Designing a minibinder for a Bacillota helix-turn-helix protein

An exposed β-strand poses a twofold chemical problem: its backbone needs hydrogen-bond partners, and its nonpolar side chains need cover from water. The target, a helix-turn-helix type 11 domain-containing protein from Bacillota, presents such a strand at its N-terminus, with aromatic and acidic residues from its C-terminal region nearby. All structures and binding effects described here are inferred by computation, and none has been measured.

Target sequence: MTVMQIMYGNPVMTVKGISEQFHISDRTARKHMKEIEENHERYGDYAVMGEGTLKRVNFLAFSDYWKWKKMLADKNARKHVPEYNPQEIAKAMGFYGKEDL

Starting binder, 92 residues: GKLPDVEVEYSRDPNGNPVITITFDDPAASRRIHAEFGLGRTVVSADKVIAFLKDYVKNTPLAPDKRKLVEDAIEHLEKFRGMDVMVEVTDQ

Co-folded model of the target and the binder:
């Protein structure tokens, strides 16, 4: 038997996709992806994958980081950032159907 | 001699992200999946996953309830066309 797991509520984007969506340079996108990747406690081990032109980031993780990055970088403000909740972000973005809820 | 069979489960990973798990009890399907997706984790277009599943449903004599399970999964994935998804393939 073969099992295929499809992580469909975990959409990923390339560096270029992120650059276009958030109107930032590739270099800035890669910098943020490295910061997300290093924050294993918040984003886990699979938020950033691949190398070079194939590098991808979890769009939900990037969106969360984009919203909170300033507070996450501040030692004192960091404790006030809500915990990462990809389900809530995905719901707000319309990624879930009724069956998923 | 048994007929092709599938199971479809909806679950969440430890981070709360939704996952579709499709178990194929079908040696021909296993060979196609290995050829098209490989083993282990890979990033692929949702379009590629949808195309595989649509072709599978079209060409495989599944029981009506099993066919509907796969068709429901396809309908769900249609919302993600143009996006890449992570797929993990394992043999049991």
């Amino acid at each position: 038997m073969t099992v295929m797991q499809i992580m469909y509520g975990n959409p990923v984007m390339t560096v270029k996709g992120i650059s276009e969506q958030f109107h930032i340079s590739d270099r800035t996108a890669r910098k943020h992806m490295k910061e997300i990747e290093e924050n294993h406690e918040r984003y886990g081990d699979y938020a950033v994958m691949g190398e070079g032109t194939l590098k991808r980031v979890n769009f939900l993780a990037f969106s969360d980081y984009w919203k909170w990055k300033k507070m996450l970088a501040d030692k004192n403000a960091r404790k006030h950032v809500p915990e990462y909740n990809p389900q809530e972000i995905a719901k707000a973005m319309g990624f879930y159907g009724k069956e998923d809820l | 001699g048994k007929l092709p069979d599938v199971e479809v489960e909806y679950s969440r990973d430890p981070n709360g992200n939704p996952v579709i798990t499709i178990t194929f009890d079908d040696p021909a399907a296993s060979r196609r999946i290995h050829a098209e997706f490989g083993l282990g984790r890979t990033v692929v277009s949702a379009d590629k996953v949808i195309a595989f599943l649509k072709d599978y449903v079209k060409n495989t004599p599944l029981a009506p309830d099993k066919r509907k399970l796969v068709e429901d999964a396809i309908e769900h994935l249609e919302k993600f066309r143009g996006m890449d998804v992570m797929v993990e393939v394992t043999d049991q």

In the starting model, binder strands 2 and 4 flank the target's N-terminal strand and pair with its backbone, while the binder's helices cover target Met4, Ile6 and Tyr8. Each round applies one or more swaps to the parent, the best design so far.

1. With P18R, in strand 2, the binder is predicted to bind more tightly, and this design becomes the parent. Binder Pro18 rests against target Tyr8, Gly9 and Tyr96. Arg18 keeps these neighbours, moves the backbone hydrogen bond from Gly9 to Tyr8, and reaches target Glu99, bonding to its backbone. Arginine probably helps through its reach toward the acidic tail, and perhaps through the backbone NH that proline lacks.

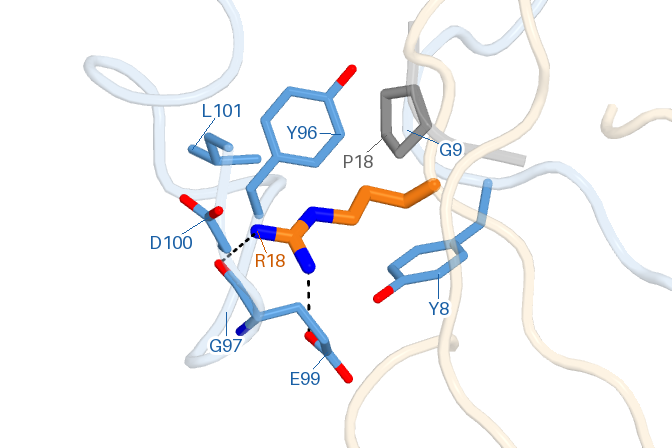
P18R, with the old side chain in gray, the new one in orange, and target residues including Tyr8, Tyr96 and Glu99 in blue. The close-ups each come from a single predicted structure, whose polar contacts are dashed; the discussion ignores those that don't recur across predictions.

2. T23V, also in strand 2, leaves predicted binding about the same, so the parent stays. Threonine and valine have similar branched shapes, and both lie against target Met1 and Val3. The hydroxyl appears to contribute little.

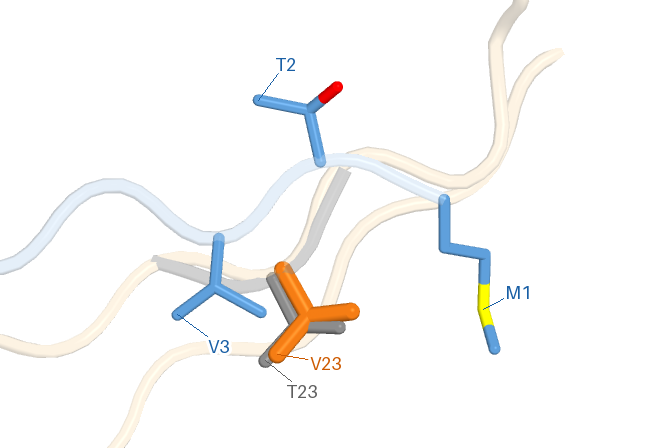
T23V beside target Met1, Thr2 and Val3.

3. N15S, R18V and T23N together are predicted to make the binder bind more weakly and are dropped. Binder Val18 keeps its backbone bond and packing with target Tyr8 but loses Gly9, Tyr96 and Glu99. Ser15, in a binder loop, only grazes target Pro86, and binder Asn23 keeps threonine's neighbours. The shorter reach at position 18 is a plausible cause, though it is not isolated.

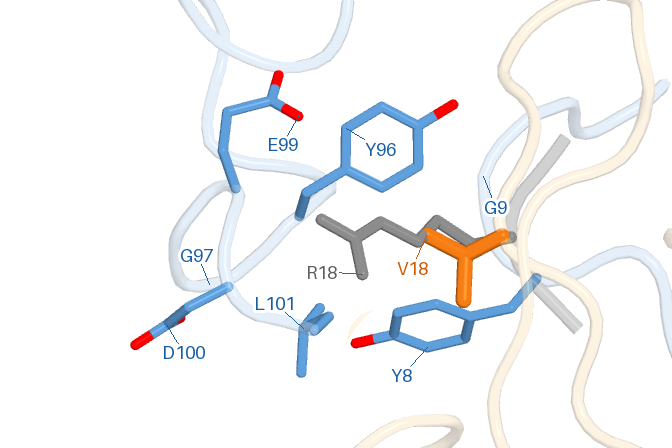
R18V with target Tyr8, Gly9, Tyr96 and Glu99.

4. L3Y makes no appreciable difference to predicted binding and is not kept. Neither leucine nor tyrosine at this binder loop position holds a lasting contact with the target.

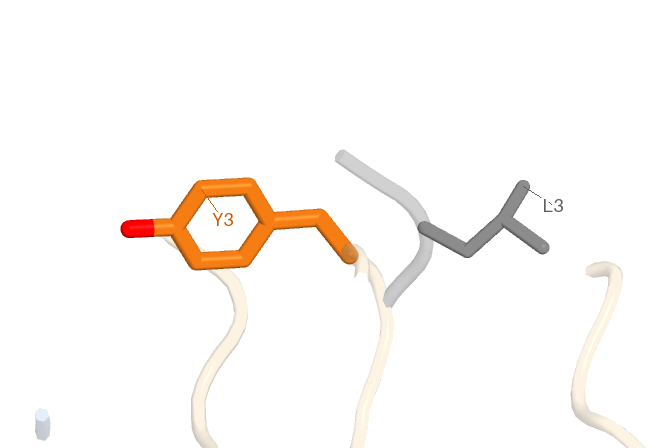
L3Y, with the old binder laid onto the new pose and no target residue near enough to draw.

5. The design carrying R18F, T23V and D84E is predicted to bind more weakly, and the parent stands. Binder Phe18 lies against target Tyr8, Gly9, Gln87, Ala90 and Tyr96, but its ring cannot replace the hydrogen bond to Glu99. In strand 4, binder Glu84 preserves aspartate's salt bridge to target Arg56. Since T23V alone is neutral, suspicion falls on the other two swaps, which this round does not separate.

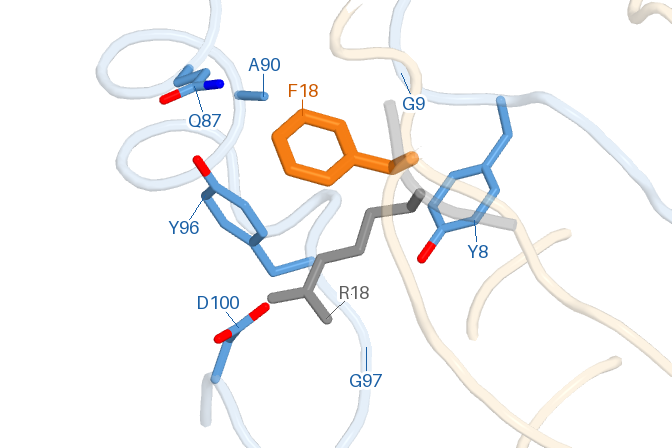
R18F among target Tyr8, Gln87, Ala90 and Tyr96.

6. After I20K, in strand 2, the binder is predicted to bind more weakly, so isoleucine stays. Binder Lys20 retains the backbone bond to target Ile6 and touches both Ile6 and Tyr8, while binder Phe52 loses contact with target Met4. The likely cost is placing a charge in nonpolar surroundings, where it is poorly solvated.

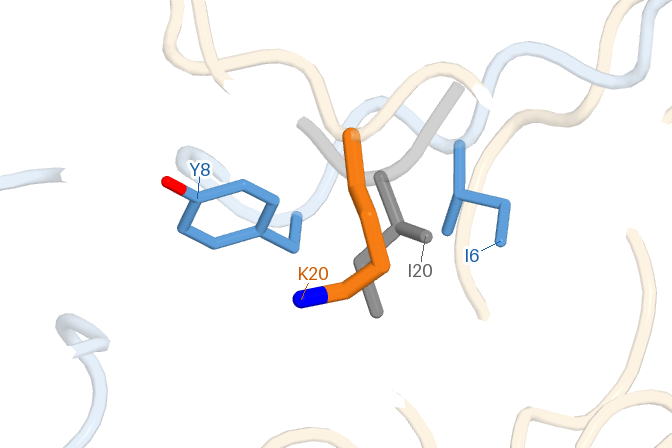
I20K next to target Ile6 and Tyr8.

7. Combining Y10E, H76F and T90V gives a design predicted to bind more weakly, and it is set aside. Binder Glu10, in strand 1, hydrogen-bonds to target Tyr8, which the original tyrosine only brushes. In helix 3, Phe76 meets Tyr8 as histidine does, and in strand 4, Val90 keeps the backbone bond to target Val3. These contacts do not explain the decline.

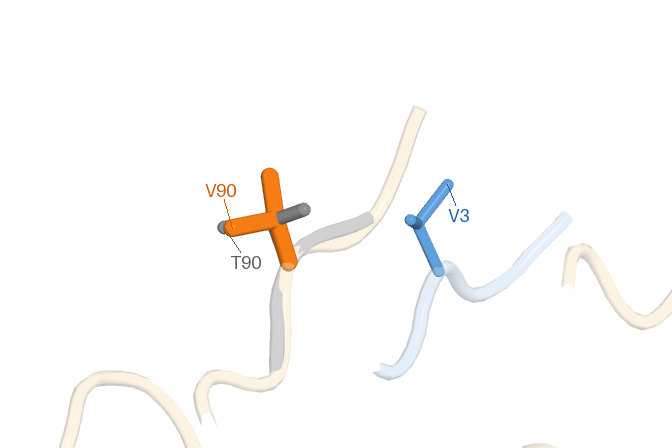
T90V beside target Val3, with the old binder laid onto the new pose.

8. Q92I, at the end of strand 4, is predicted to bind about as tightly as the parent, which is retained. Binder Ile92 keeps the backbone bond to target Met1 and the contact with Val3, and adds packing against Met1. Binder Arg18 also gains a salt bridge to target Asp100, without evident net benefit.

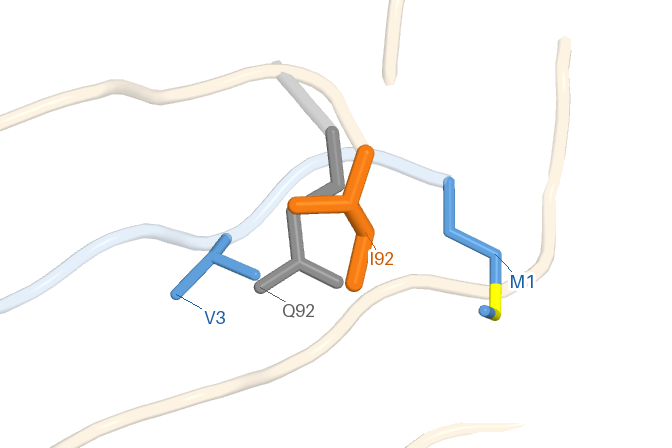
Q92I with target Met1 and Val3.

9. With K2P, N17D and V85L, the binder is predicted to bind far more tightly, and all three swaps pass into the new parent. In strand 4, binder Val85 touches only target Ile6, whereas the longer Leu85 also reaches Tyr8 and Pro11. In strand 2, Asp17 trades asparagine's hydrogen bond to target Asn10 for one to the Gly9 backbone. Binder position 2, in a loop, makes no steady contact before or after. Meanwhile, binder Arg18 gains hydrogen bonds to target Tyr96 and the Asp100 backbone, plus a salt bridge to Asp100. Fuller nonpolar packing and a better seated arginine may both contribute, but no single swap can be credited.

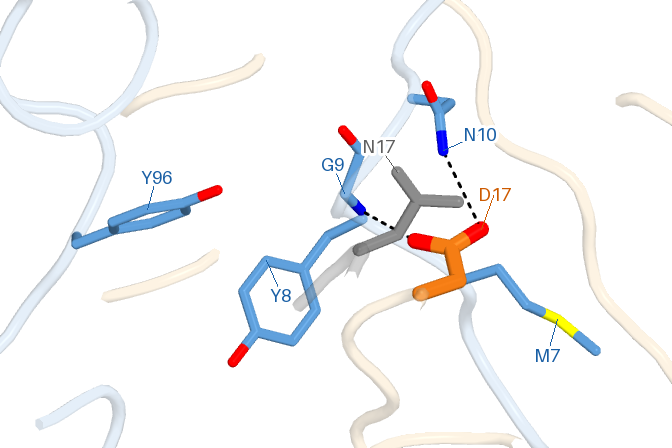
N17D near target Tyr8, Gly9 and Asn10.

10. F52V, L77Y and L85V yield a design predicted to bind far more weakly, and none is kept. In the parent, binder Phe52 in helix 2 covers target Met4, Leu77 in helix 3 meets Ile6, and Leu85 spans Ile6, Tyr8 and Pro11. The variant cannot be placed reliably on the target, so its contacts are unknown. Shrinking two side chains while enlarging a third may disrupt this hydrophobic layer.

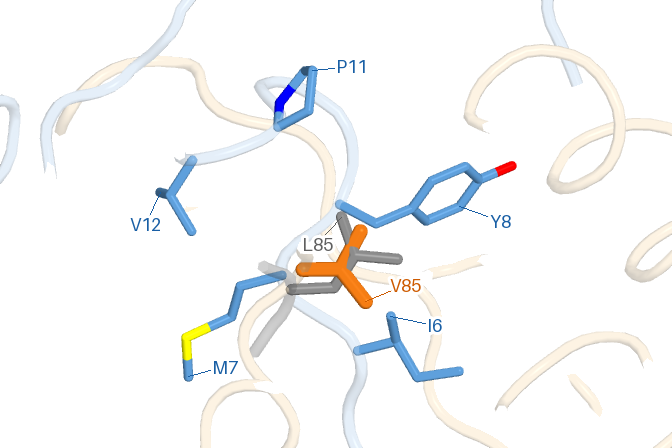
L85V with target Ile6, Tyr8 and Pro11.

11. The variant with D17H, D25F and H76L is predicted to bind far more weakly and is discarded. In the parent, binder His76 touches target Tyr8 and Tyr96 and hydrogen-bonds to Asp100; leucine keeps only Tyr8. Binder His17 bonds to target Asn10 in place of the Gly9 backbone, and Phe25, in strand 2, rests on target Met1 as aspartate does. Binder Arg18 also loses its bond to the Asp100 backbone. A thinner polar network around the target's tail could explain the loss, although the swaps are not tested separately.

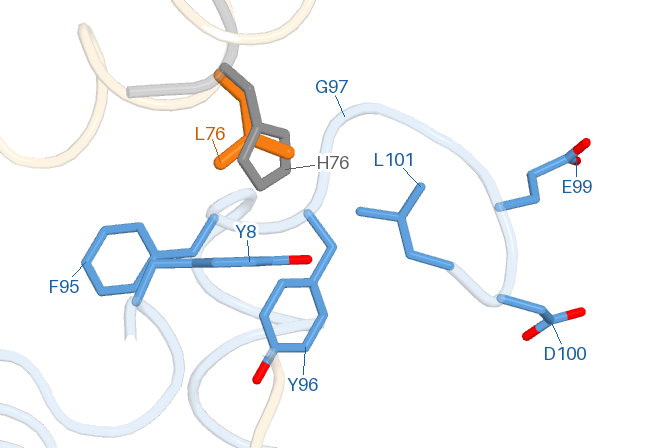
H76L with target Tyr8, Tyr96 and Asp100.

12. Predicted binding is essentially unchanged by A46V, in helix 2, and the parent remains. Neither side chain engages the target steadily. Binder Val49 and Asp84 lose their packing against target Ile6 and Arg56, respectively, at no apparent cost.

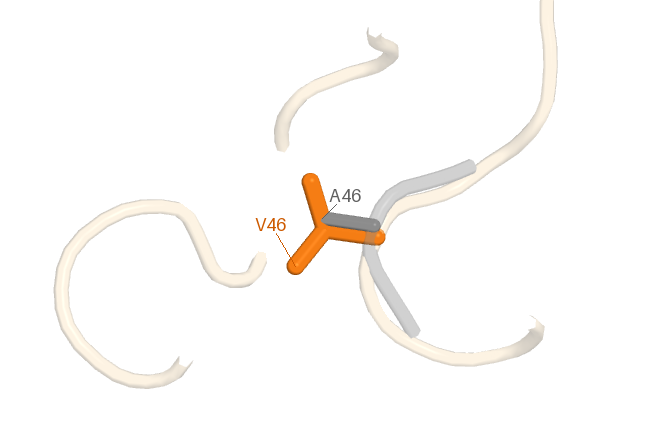
A46V, with no target residue close enough to draw.

13. L3Y, now made on the parent from round 9, again leaves predicted binding about level and is not carried forward. This binder loop position still forms no persistent contact with the target.

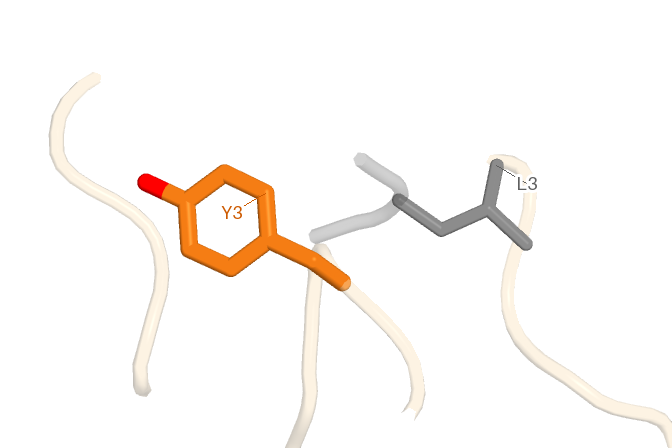
L3Y, with no target residue within drawing range.

14. With V89A, in strand 4, the binder is predicted to bind about as tightly as before, so valine stays. Binder Val89 only skims target Thr2 and Val3, and alanine similarly skims Val3 and Met4. There seems to be little interface packing here to lose.

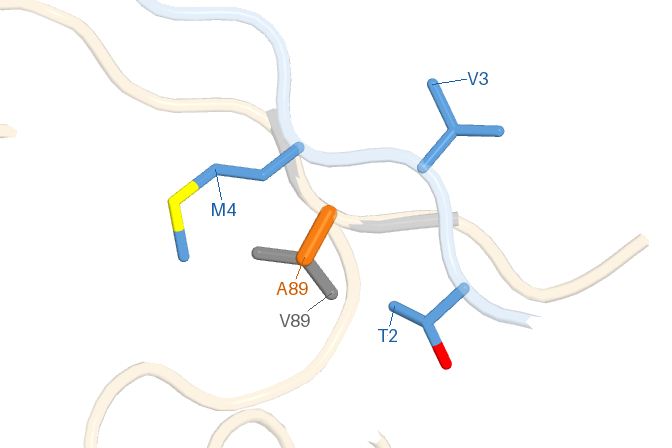
V89A beside target Thr2, Val3 and Met4.

15. R12H, in strand 1, has little effect on predicted binding and is not adopted. Binder Arg12 hydrogen-bonds to target Gln87, whereas histidine finds no steady partner. That bond appears dispensable, perhaps because water can satisfy the same groups.

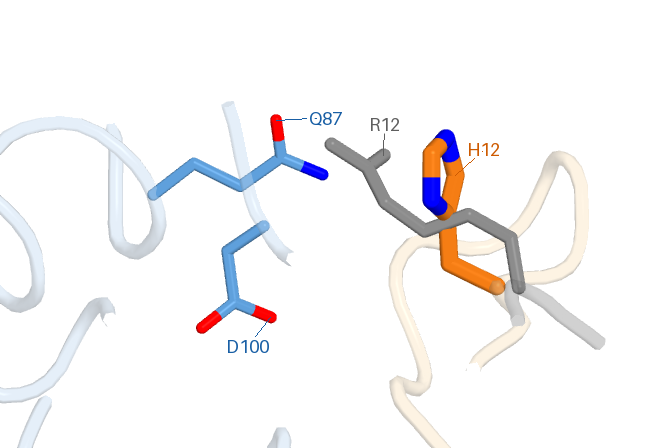
R12H with target Gln87 and Asp100.

16. With R18F alone, the binder is predicted to bind far more weakly, and arginine is retained. Binder Phe18 keeps the backbone bond to target Tyr8 and still lies against Tyr8, Tyr96 and Asp100. It loses the hydrogen bonds to Tyr96 and the Asp100 backbone, along with the salt bridge. This isolated swap suggests that bulk cannot replace arginine's charge and hydrogen-bond donors, in keeping with rounds 1, 3 and 5.

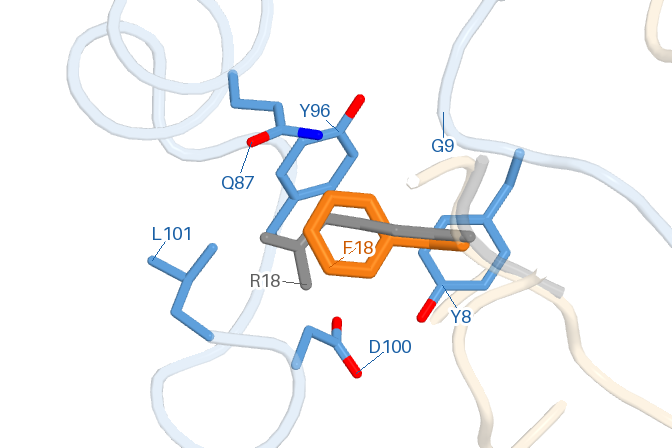
R18F among target Tyr8, Gly9, Tyr96 and Asp100.

The best design overall comes from round 9. It carries K2P, N17D, P18R and V85L, has a confidently modelled interface, and is predicted to bind far more tightly than the starting binder.

Final sequence: GPLPDVEVEYSRDPNGDRVITITFDDPAASRRIHAEFGLGRTVVSADKVIAFLKDYVKNTPLAPDKRKLVEDAIEHLEKFRGMDLMVEVTDQ

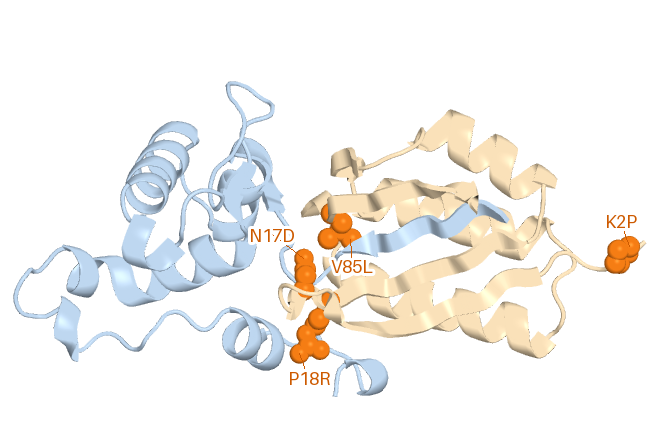
The final complex, with the target in pale blue, the binder in pale orange, and the side chains changed from the start as orange spheres.

The predictions favor a binder that pairs with both edges of the target's N-terminal strand, here through the backbones of binder residues 18, 20, 22 and 24 on one side and 86, 88, 90 and 92 on the other. Over target Met4, Ile6, Tyr8 and Pro11, they favor well-fitted nonpolar side chains: binder Ile20, Phe52, Leu77 and Leu85, although the last three are tested only in combinations.

The clearest preference is for arginine at binder position 18, reaching target Tyr96 and Asp100. Binder Asp17 and His76 supply further hydrogen bonds, and Asp84 pairs with target Arg56, but their individual worth is unresolved. The predictions argue against a nonpolar residue at position 18, a lysine at position 20, and the combined repacking of positions 52, 77 and 85. The single swaps tried at binder positions 3, 12, 23, 46, 89 and 92 make little predicted difference.